A cysteine at the start of a helix distinguishes this site on Peptidase P60 from Photobacterium, a member of a family known for using such a residue to cut cell-wall peptides. Around it lie loops and strands rich in tyrosine, serine and arginine.

The target sequence is: MFDGVYRSWKGTPYRYGGSSKKGIDCSAFVQVGYSSVYQKILPRTTLELVKKGKQVKRHTAKEGDLVFFRTGRNSRHVGIYLGNSEFLHASQSKGVIISRLDNPYWKRHFWQIRRLDKY

The starting design, a 92-residue minibinder, is: MSRIDKIYEKFKEKLKEYGLKIENVFEVVKEVAKEFGFSEDEIEGGGDIENELEIKKKKTFDEKARALFNIYKDSFEMLEEEEEEEEEEEEQ

A model of the two together, with the target as the first chain:
Amino acid sequence: MFDGVYRSWKGTPYRYGGSSKKGIDCSAFVQVGYSSVYQKILPRTTLELVKKGKQVKRHTAKEGDLVFFRTGRNSRHVGIYLGNSEFLHASQSKGVIISRLDNPYWKRHFWQIRRLDKY
Amino acid sequence: MSRIDKIYEKFKEKLKEYGLKIENVFEVVKEVAKEFGFSEDEIEGGGDIENELEIKKKKTFDEKARALFNIYKDSFEMLEEEEEEEEEEEEQ
């Protein structure tokens, strides 16, 4: 379901507060994904997103669930779970990319997975 | 002073050179990481527009610099721990 979003946005650089192909941040990219795939408008920030829906266990996660990370005391990150331990997100170092939950950095900073109403 | 404190002092020095704007922060982080021997691909962080709002609430340069650095502090600490673990394994 998210293959088209990835192909269109792959490599788009990260930018705080960004919402375009010139640069995008993690929560804005989640907005793009949900708008494109589910025609759903999500809140703009990671802090708002982590309050939505219900928390689900890692092993029951499904494509479209949001994965959240704590990257610092006042820093959070969010991506879209794709299944098979993969998630689609805007990485600060690599731009829009697919990463793995078992990558050491993302594993260490993993916070929770939440399932939102999609339609 | 500890290595993470040395990293912070260099970060603050370069942040003054680039200017205290959130769009400059990752460029500063990459330069600091390179100076301390880390690949810029090994440094990650998160955050979004909300971090910009939190920075605006701080009153001084030092407070703003600390808040910005804290976005990346755990990444630097994790890389230091990995280096220590590798050295211990090589010693045996």

Nothing here is measured in a laboratory: the structures are predictions, and each effect is judged from a model's assessment of the interface. The binder lays a loop, including Glu44 to Asp48, near the target's Cys26, while its second, third and fourth helices meet the surrounding surface. Every replacement is made in the binder, and each mutant is compared with the parent sequence, meaning the best design up to that point.

E44Y alters the binder's loop, where Glu44 hydrogen-bonds to the target's Ser91, Ser93 and Tyr105 and rests against Tyr105 and Trp106. Predicted affinity falls, and the parent sequence is kept. The model cannot place the mutant reliably, so its contacts are unknown. A carboxylate suits the serine hydroxyls here, and a bulky ring probably cannot reproduce those bonds.

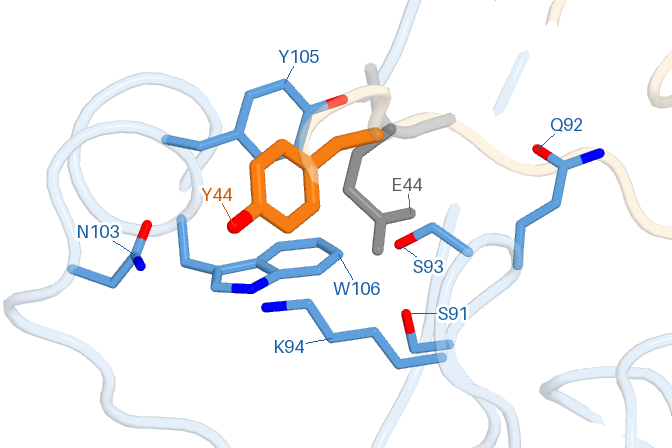
E44Y near the target's Ser91, Ser93, Tyr105 and Trp106, with the old side chain gray, the new one orange and target residues blue. The close-ups each come from a single predicted structure, whose polar contacts are dashed; some don't hold up in repeat predictions, and the text doesn't count them.

At the start of the binder's third helix, I49R replaces an isoleucine that lies against the target's Gly17 and Arg44 and bonds through its backbone to Asp25. Predicted affinity is about the same, and Ile49 stays. The arginine keeps the backbone bond and still touches Arg44, but loses Gly17 and brings like charges together, apparently at little cost in this setting.

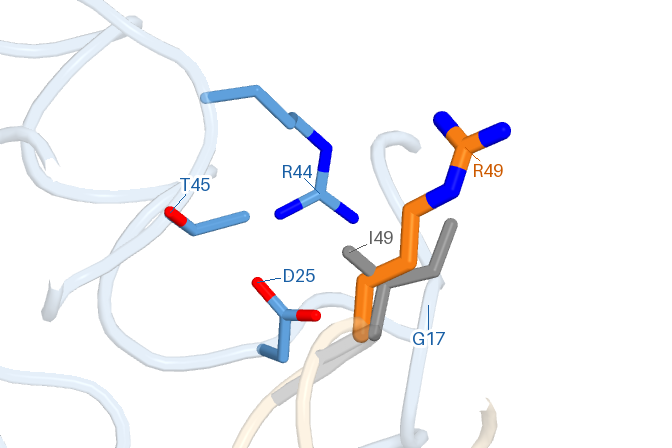
I49R beside the target's Gly17, Asp25, Arg44 and Thr45.

K30R exchanges one positive residue for another in the second helix, where Lys30 has no lasting contact with the target. The mutant is about as likely to bind, by the model, and is not adopted. Arg30 also stays clear of the target. The salt bridge from the binder's Glu50 to the target's Arg76 disappears, which suggests that it is dispensable.

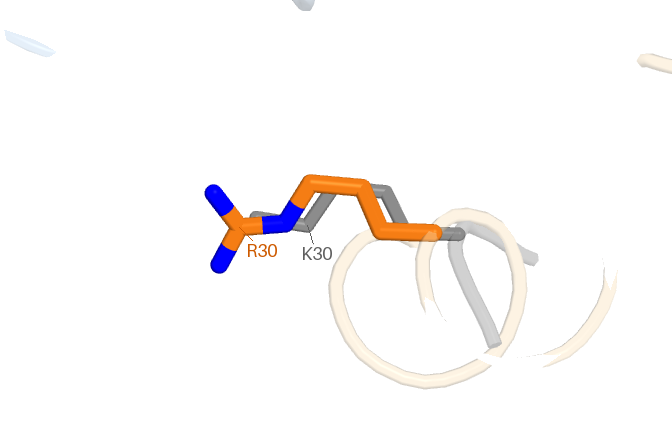
K30R, with no target residue close enough to draw.

E23N+K73R combines replacements in the second and fourth helices, at positions where neither original residue consistently reaches the target. The pair is predicted to stabilize the complex, and this mutant becomes the parent sequence. Asn23 settles against the target's Arg15 and Tyr16 and hydrogen-bonds to the Tyr16 backbone, while the binder's Arg73 finds no partner and its Gly46 loses a bond to the target's Gln92. The new amide contact is a plausible cause, although the gain cannot be assigned to either replacement alone.

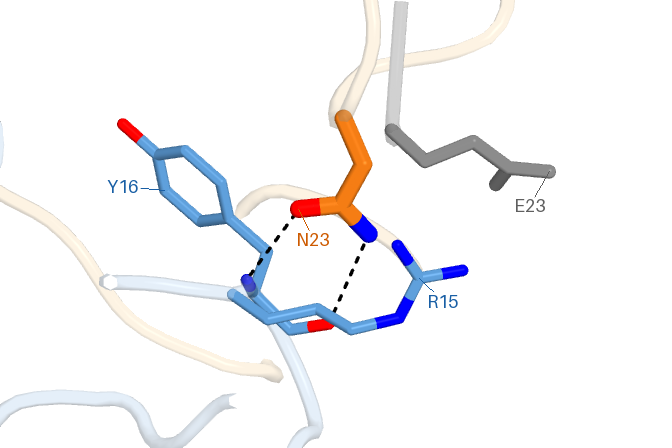
E23N beside the target's Arg15 and Tyr16.

Y72F removes the hydroxyl from Tyr72, a fourth-helix residue that both leans on the target's Gln92 and hydrogen-bonds to it. The mutant is expected to be a far weaker binder and is set aside. No dependable arrangement of the complex emerges. Because phenylalanine preserves the ring, the result points to the hydroxyl and its hydrogen bond as the important feature.

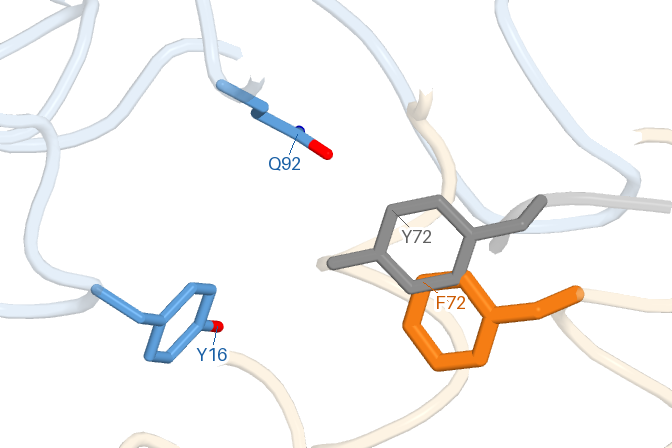
Y72F with the target's Tyr16 and Gln92.

In the binder's loop, D48Y replaces an aspartate that sits against the target's Asp25 and hydrogen-bonds to Ser27 and to both the side chain and backbone of Thr46. Predicted affinity falls sharply, so Asp48 is retained. The mutant's position on the target becomes uncertain. A short carboxylate can accept bonds from closely spaced donors, whereas tyrosine is probably too large for this polar recess.

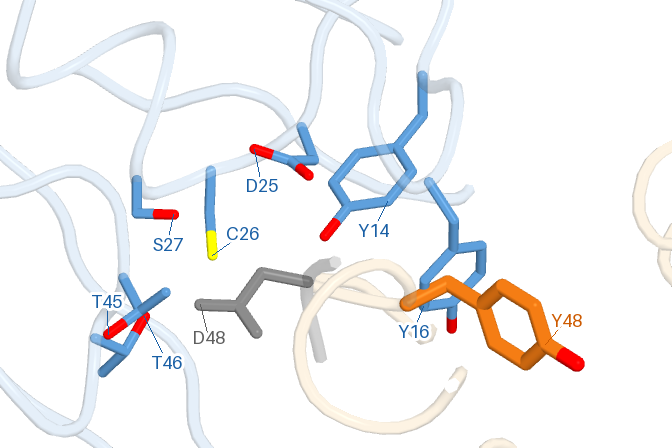
D48Y laid onto the parent's pose, among target residues including Asp25, Cys26, Ser27 and Thr46.

N23S shortens the binder's Asn23, which touches the target's Arg15 and Tyr16 and bonds to the latter's backbone. The mutant is less likely to bind, by the model, and is dropped. Ser23 maintains none of these contacts. Serine seems too short and the original glutamate is unable to donate a side-chain hydrogen bond, which supports a role for Asn23 in the earlier paired gain.

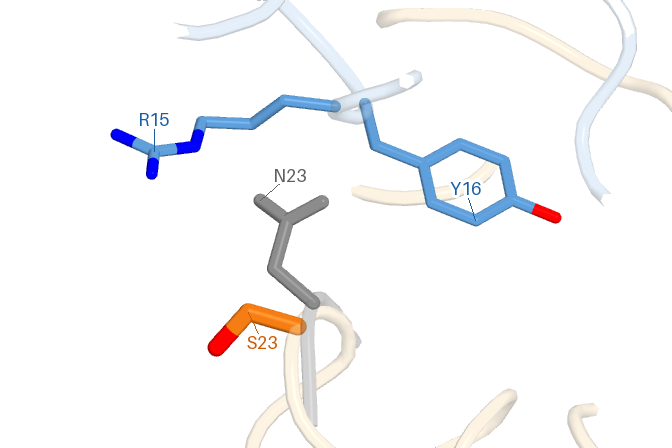
N23S next to the target's Arg15 and Tyr16.

I49V trims a carbon from the binder's Ile49, the neighbor of the target's Gly17, Asp25 and Arg44. The predicted stability of the complex is essentially unchanged, and the parent sequence stands. Valine preserves the same contacts, backbone bond included, so a smaller branched hydrophobic residue appears sufficient.

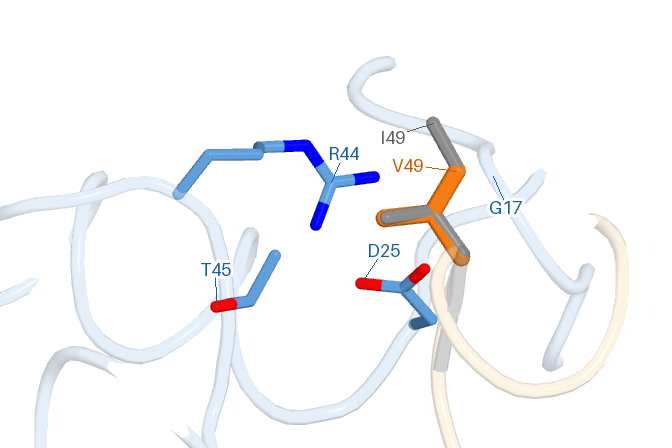
I49V with the target's Gly17, Asp25, Arg44 and Thr45.

Y72I puts a branched aliphatic side chain in place of the binder's tyrosine that touches and bonds to the target's Gln92. This is predicted to destabilize the complex severely, and Tyr72 remains. The model again settles on no trustworthy binding mode. Both isoleucine and phenylalanine lack the hydroxyl, so hydrophobic bulk alone seems inadequate beside the glutamine amide.

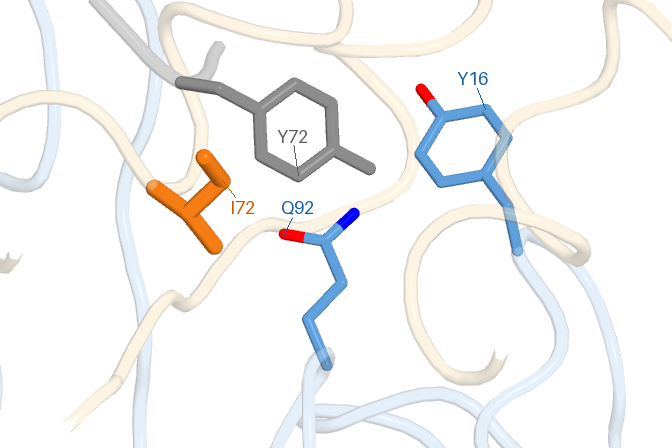
Y72I near the target's Tyr16 and Gln92.

Farther along the fourth helix, E81Q neutralizes a glutamate that forms a salt bridge with the target's Arg108. Predicted affinity holds roughly level, and the replacement is not carried forward. Gln81 no longer engages the target. The ion pair probably adds little, as is common when charges are well exposed to water.

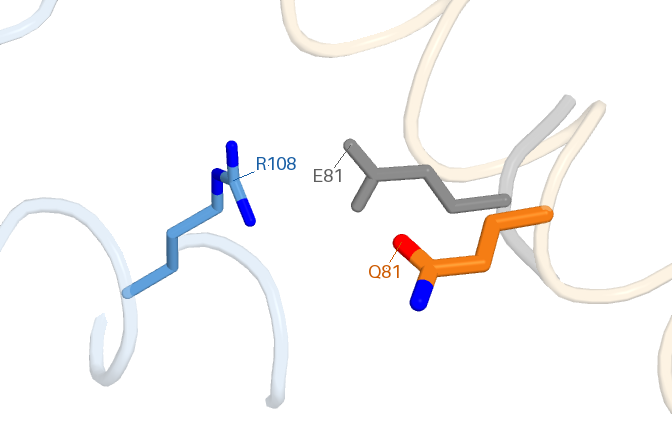
E81Q and the target's Arg108.

D41Q changes a binder loop residue whose backbone, in the current parent sequence, bonds to the target's Lys94. The mutant is expected to be a comparable binder, and Asp41 is kept. The backbone of Gln41 bonds to the target's Ser93 instead, as does that of the binder's Ile43. Since these are main-chain contacts, side-chain identity may matter little here.

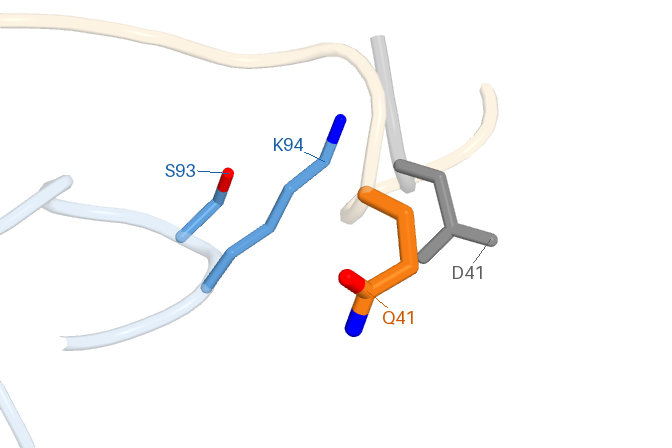
D41Q alongside the target's Ser93 and Lys94.

G47A adds a methyl group to the binder's loop, where the Gly47 backbone bonds to the target's Tyr14, Ser75 and Arg76. Predicted affinity falls, and the glycine stays. Of these partners, Ala47 keeps only Tyr14. Neighboring binder residues gain backbone bonds to the target's Tyr105, Thr71 and Tyr16, but Gly46 loses Tyr16, Asp48 loses Asp25 and Ile49 loses Gly17. Even a methyl group seems enough to shift this closely fitted loop.

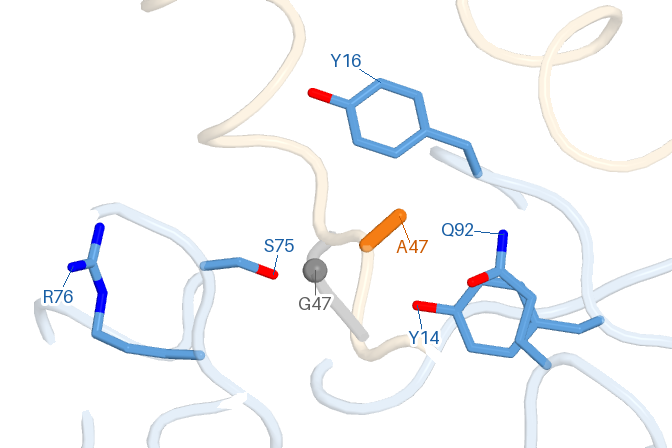
G47A among the target's Tyr14, Tyr16, Ser75, Arg76 and Gln92.

D74N converts a fourth-helix aspartate, which simply rests against the target's His109, into its amide. The mutant is more likely to bind, by the model, and takes over as the parent sequence. The binder's Asn74 keeps that contact and adds hydrogen bonds to His109 and the target's Thr71 backbone, while its Glu44 gains one to the target's Ser93 backbone. The likely advantage is that an amide can donate hydrogen bonds as well as accept them, with almost no change in size.

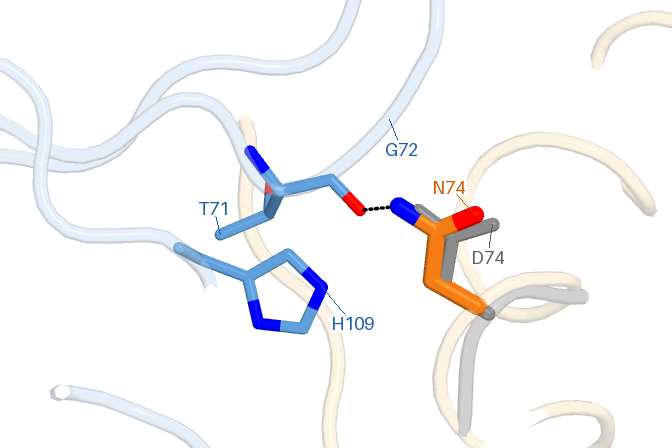
D74N with the target's Thr71, Gly72 and His109.

E27K reverses a charge in the second helix, where the binder's Glu27 has no persistent partner on the target. Predicted affinity rises, and Lys27 enters the parent sequence. The lysine has no such partner either, so the contacts do not explain the gain. An effect on the binder's own helix or charge balance is possible.

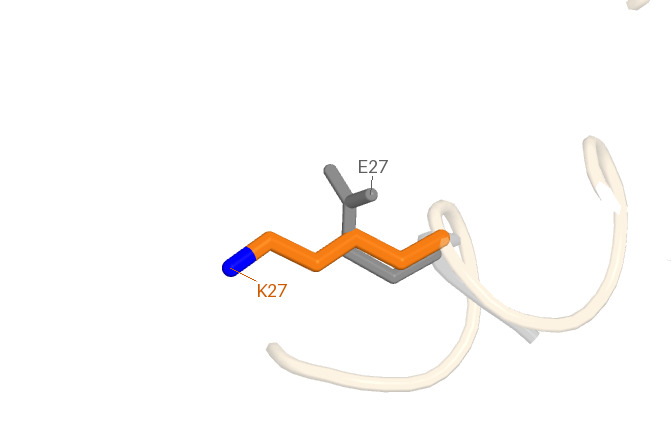
E27K, with no target residue near enough to be shown.

S75G removes the side chain of the binder's Ser75, which only grazes the target's Tyr105 from the fourth helix. The replacement is predicted to destabilize the complex and is discarded. Gly75 brushes the target's Tyr105 and His109. The binder's adjacent Asn74 now touches Thr71 but loses its hydrogen bonds to Thr71 and His109, and Gly46 loses its bond to the target's Ser75. Glycine may loosen the helix that positions Asn74.

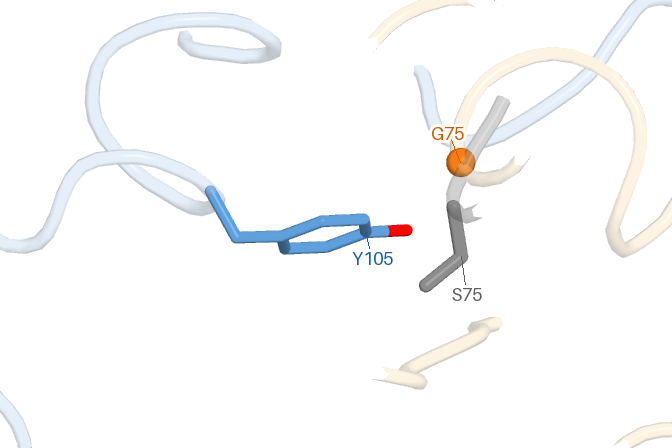
S75G close to the target's Tyr105.

I49R is now made in a parent sequence carrying E23N+K73R+D74N+E27K, again displacing the isoleucine that meets the target's Gly17, Asp25 and Arg44. This time the mutant is expected to be a much weaker binder, and it is rejected. The model gives no credible placement for it. Repulsion from the target's Arg44 might matter more now that the binder is less negative, but the contacts cannot establish this. A replacement tolerated in one background need not be tolerated in another.

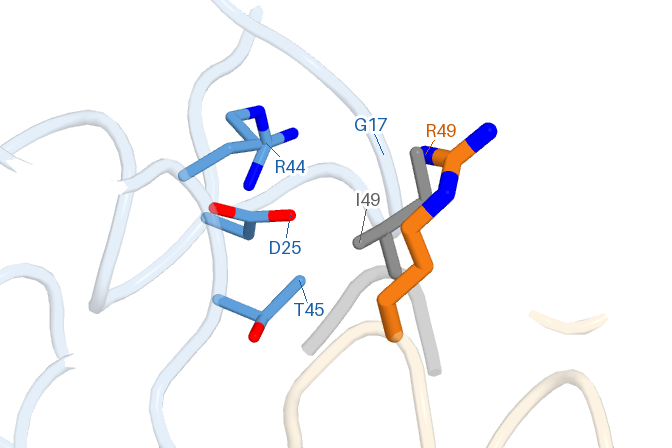
I49R in the later parent sequence, with the target's Gly17, Asp25, Arg44 and Thr45.

N74F substitutes an aromatic ring for the binder's amide that bonds to the target's His109 and Thr71 backbone. By the model, the mutant is far less likely to bind, and Asn74 is preserved. Phe74 lies against the target's Thr71, Gly72 and His109 but forms no hydrogen bonds. Together with the aspartate result, this suggests that the position rewards a hydrogen-bond donor more than added contact area.

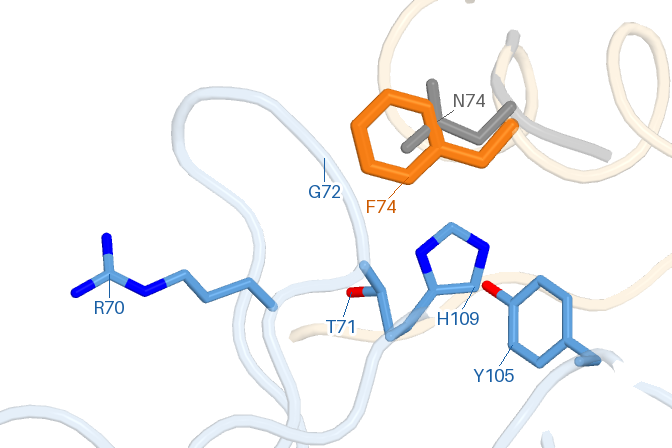
N74F among the target's Arg70, Thr71, Gly72, Tyr105 and His109.

The best design overall carries E23N+E27K+K73R+D74N. It has a confidently modelled interface and is expected to be a far stronger binder than the starting design.

Its sequence is: MSRIDKIYEKFKEKLKEYGLKINNVFKVVKEVAKEFGFSEDEIEGGGDIENELEIKKKKTFDEKARALFNIYRNSFEMLEEEEEEEEEEEEQ

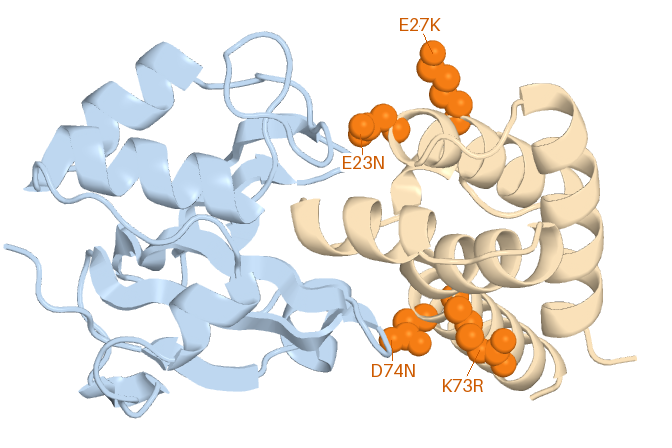
The whole final complex, with the target pale blue, the binder pale orange and side chains that differ from the start as orange spheres.

Against this target, the predictions favor a closely fitted polar loop supported by hydrogen bonds from the helices. In the binder's loop they favor Glu44 facing the target's Ser93, a glycine at 47 whose backbone can reach the target's Tyr14, Ser75 and Arg76, and a compact Asp48 bonded to the target's Ser27 and Thr46. On the helices they favor the hydroxyl of Tyr72 for the target's Gln92, and asparagines at 23 and 74 for the target's Tyr16 backbone and its Thr71 and His109, respectively. Binder position 49 accepts isoleucine or valine, and lysine is preferred to glutamate at 27 for reasons the contacts leave open. The binder's Ile22, Phe26 and Met78 supply hydrophobic contacts but are untested, while its salt bridges from Glu50 and Glu81 appear optional.

The predictions disfavor aromatic rings at binder positions 44, 48 and 74, loss of the hydroxyl at 72, serine at 23, even a methyl group at 47, and glycine at helical position 75. Arginine at 49, beside the target's Arg44, is a risk that depends on the rest of the sequence.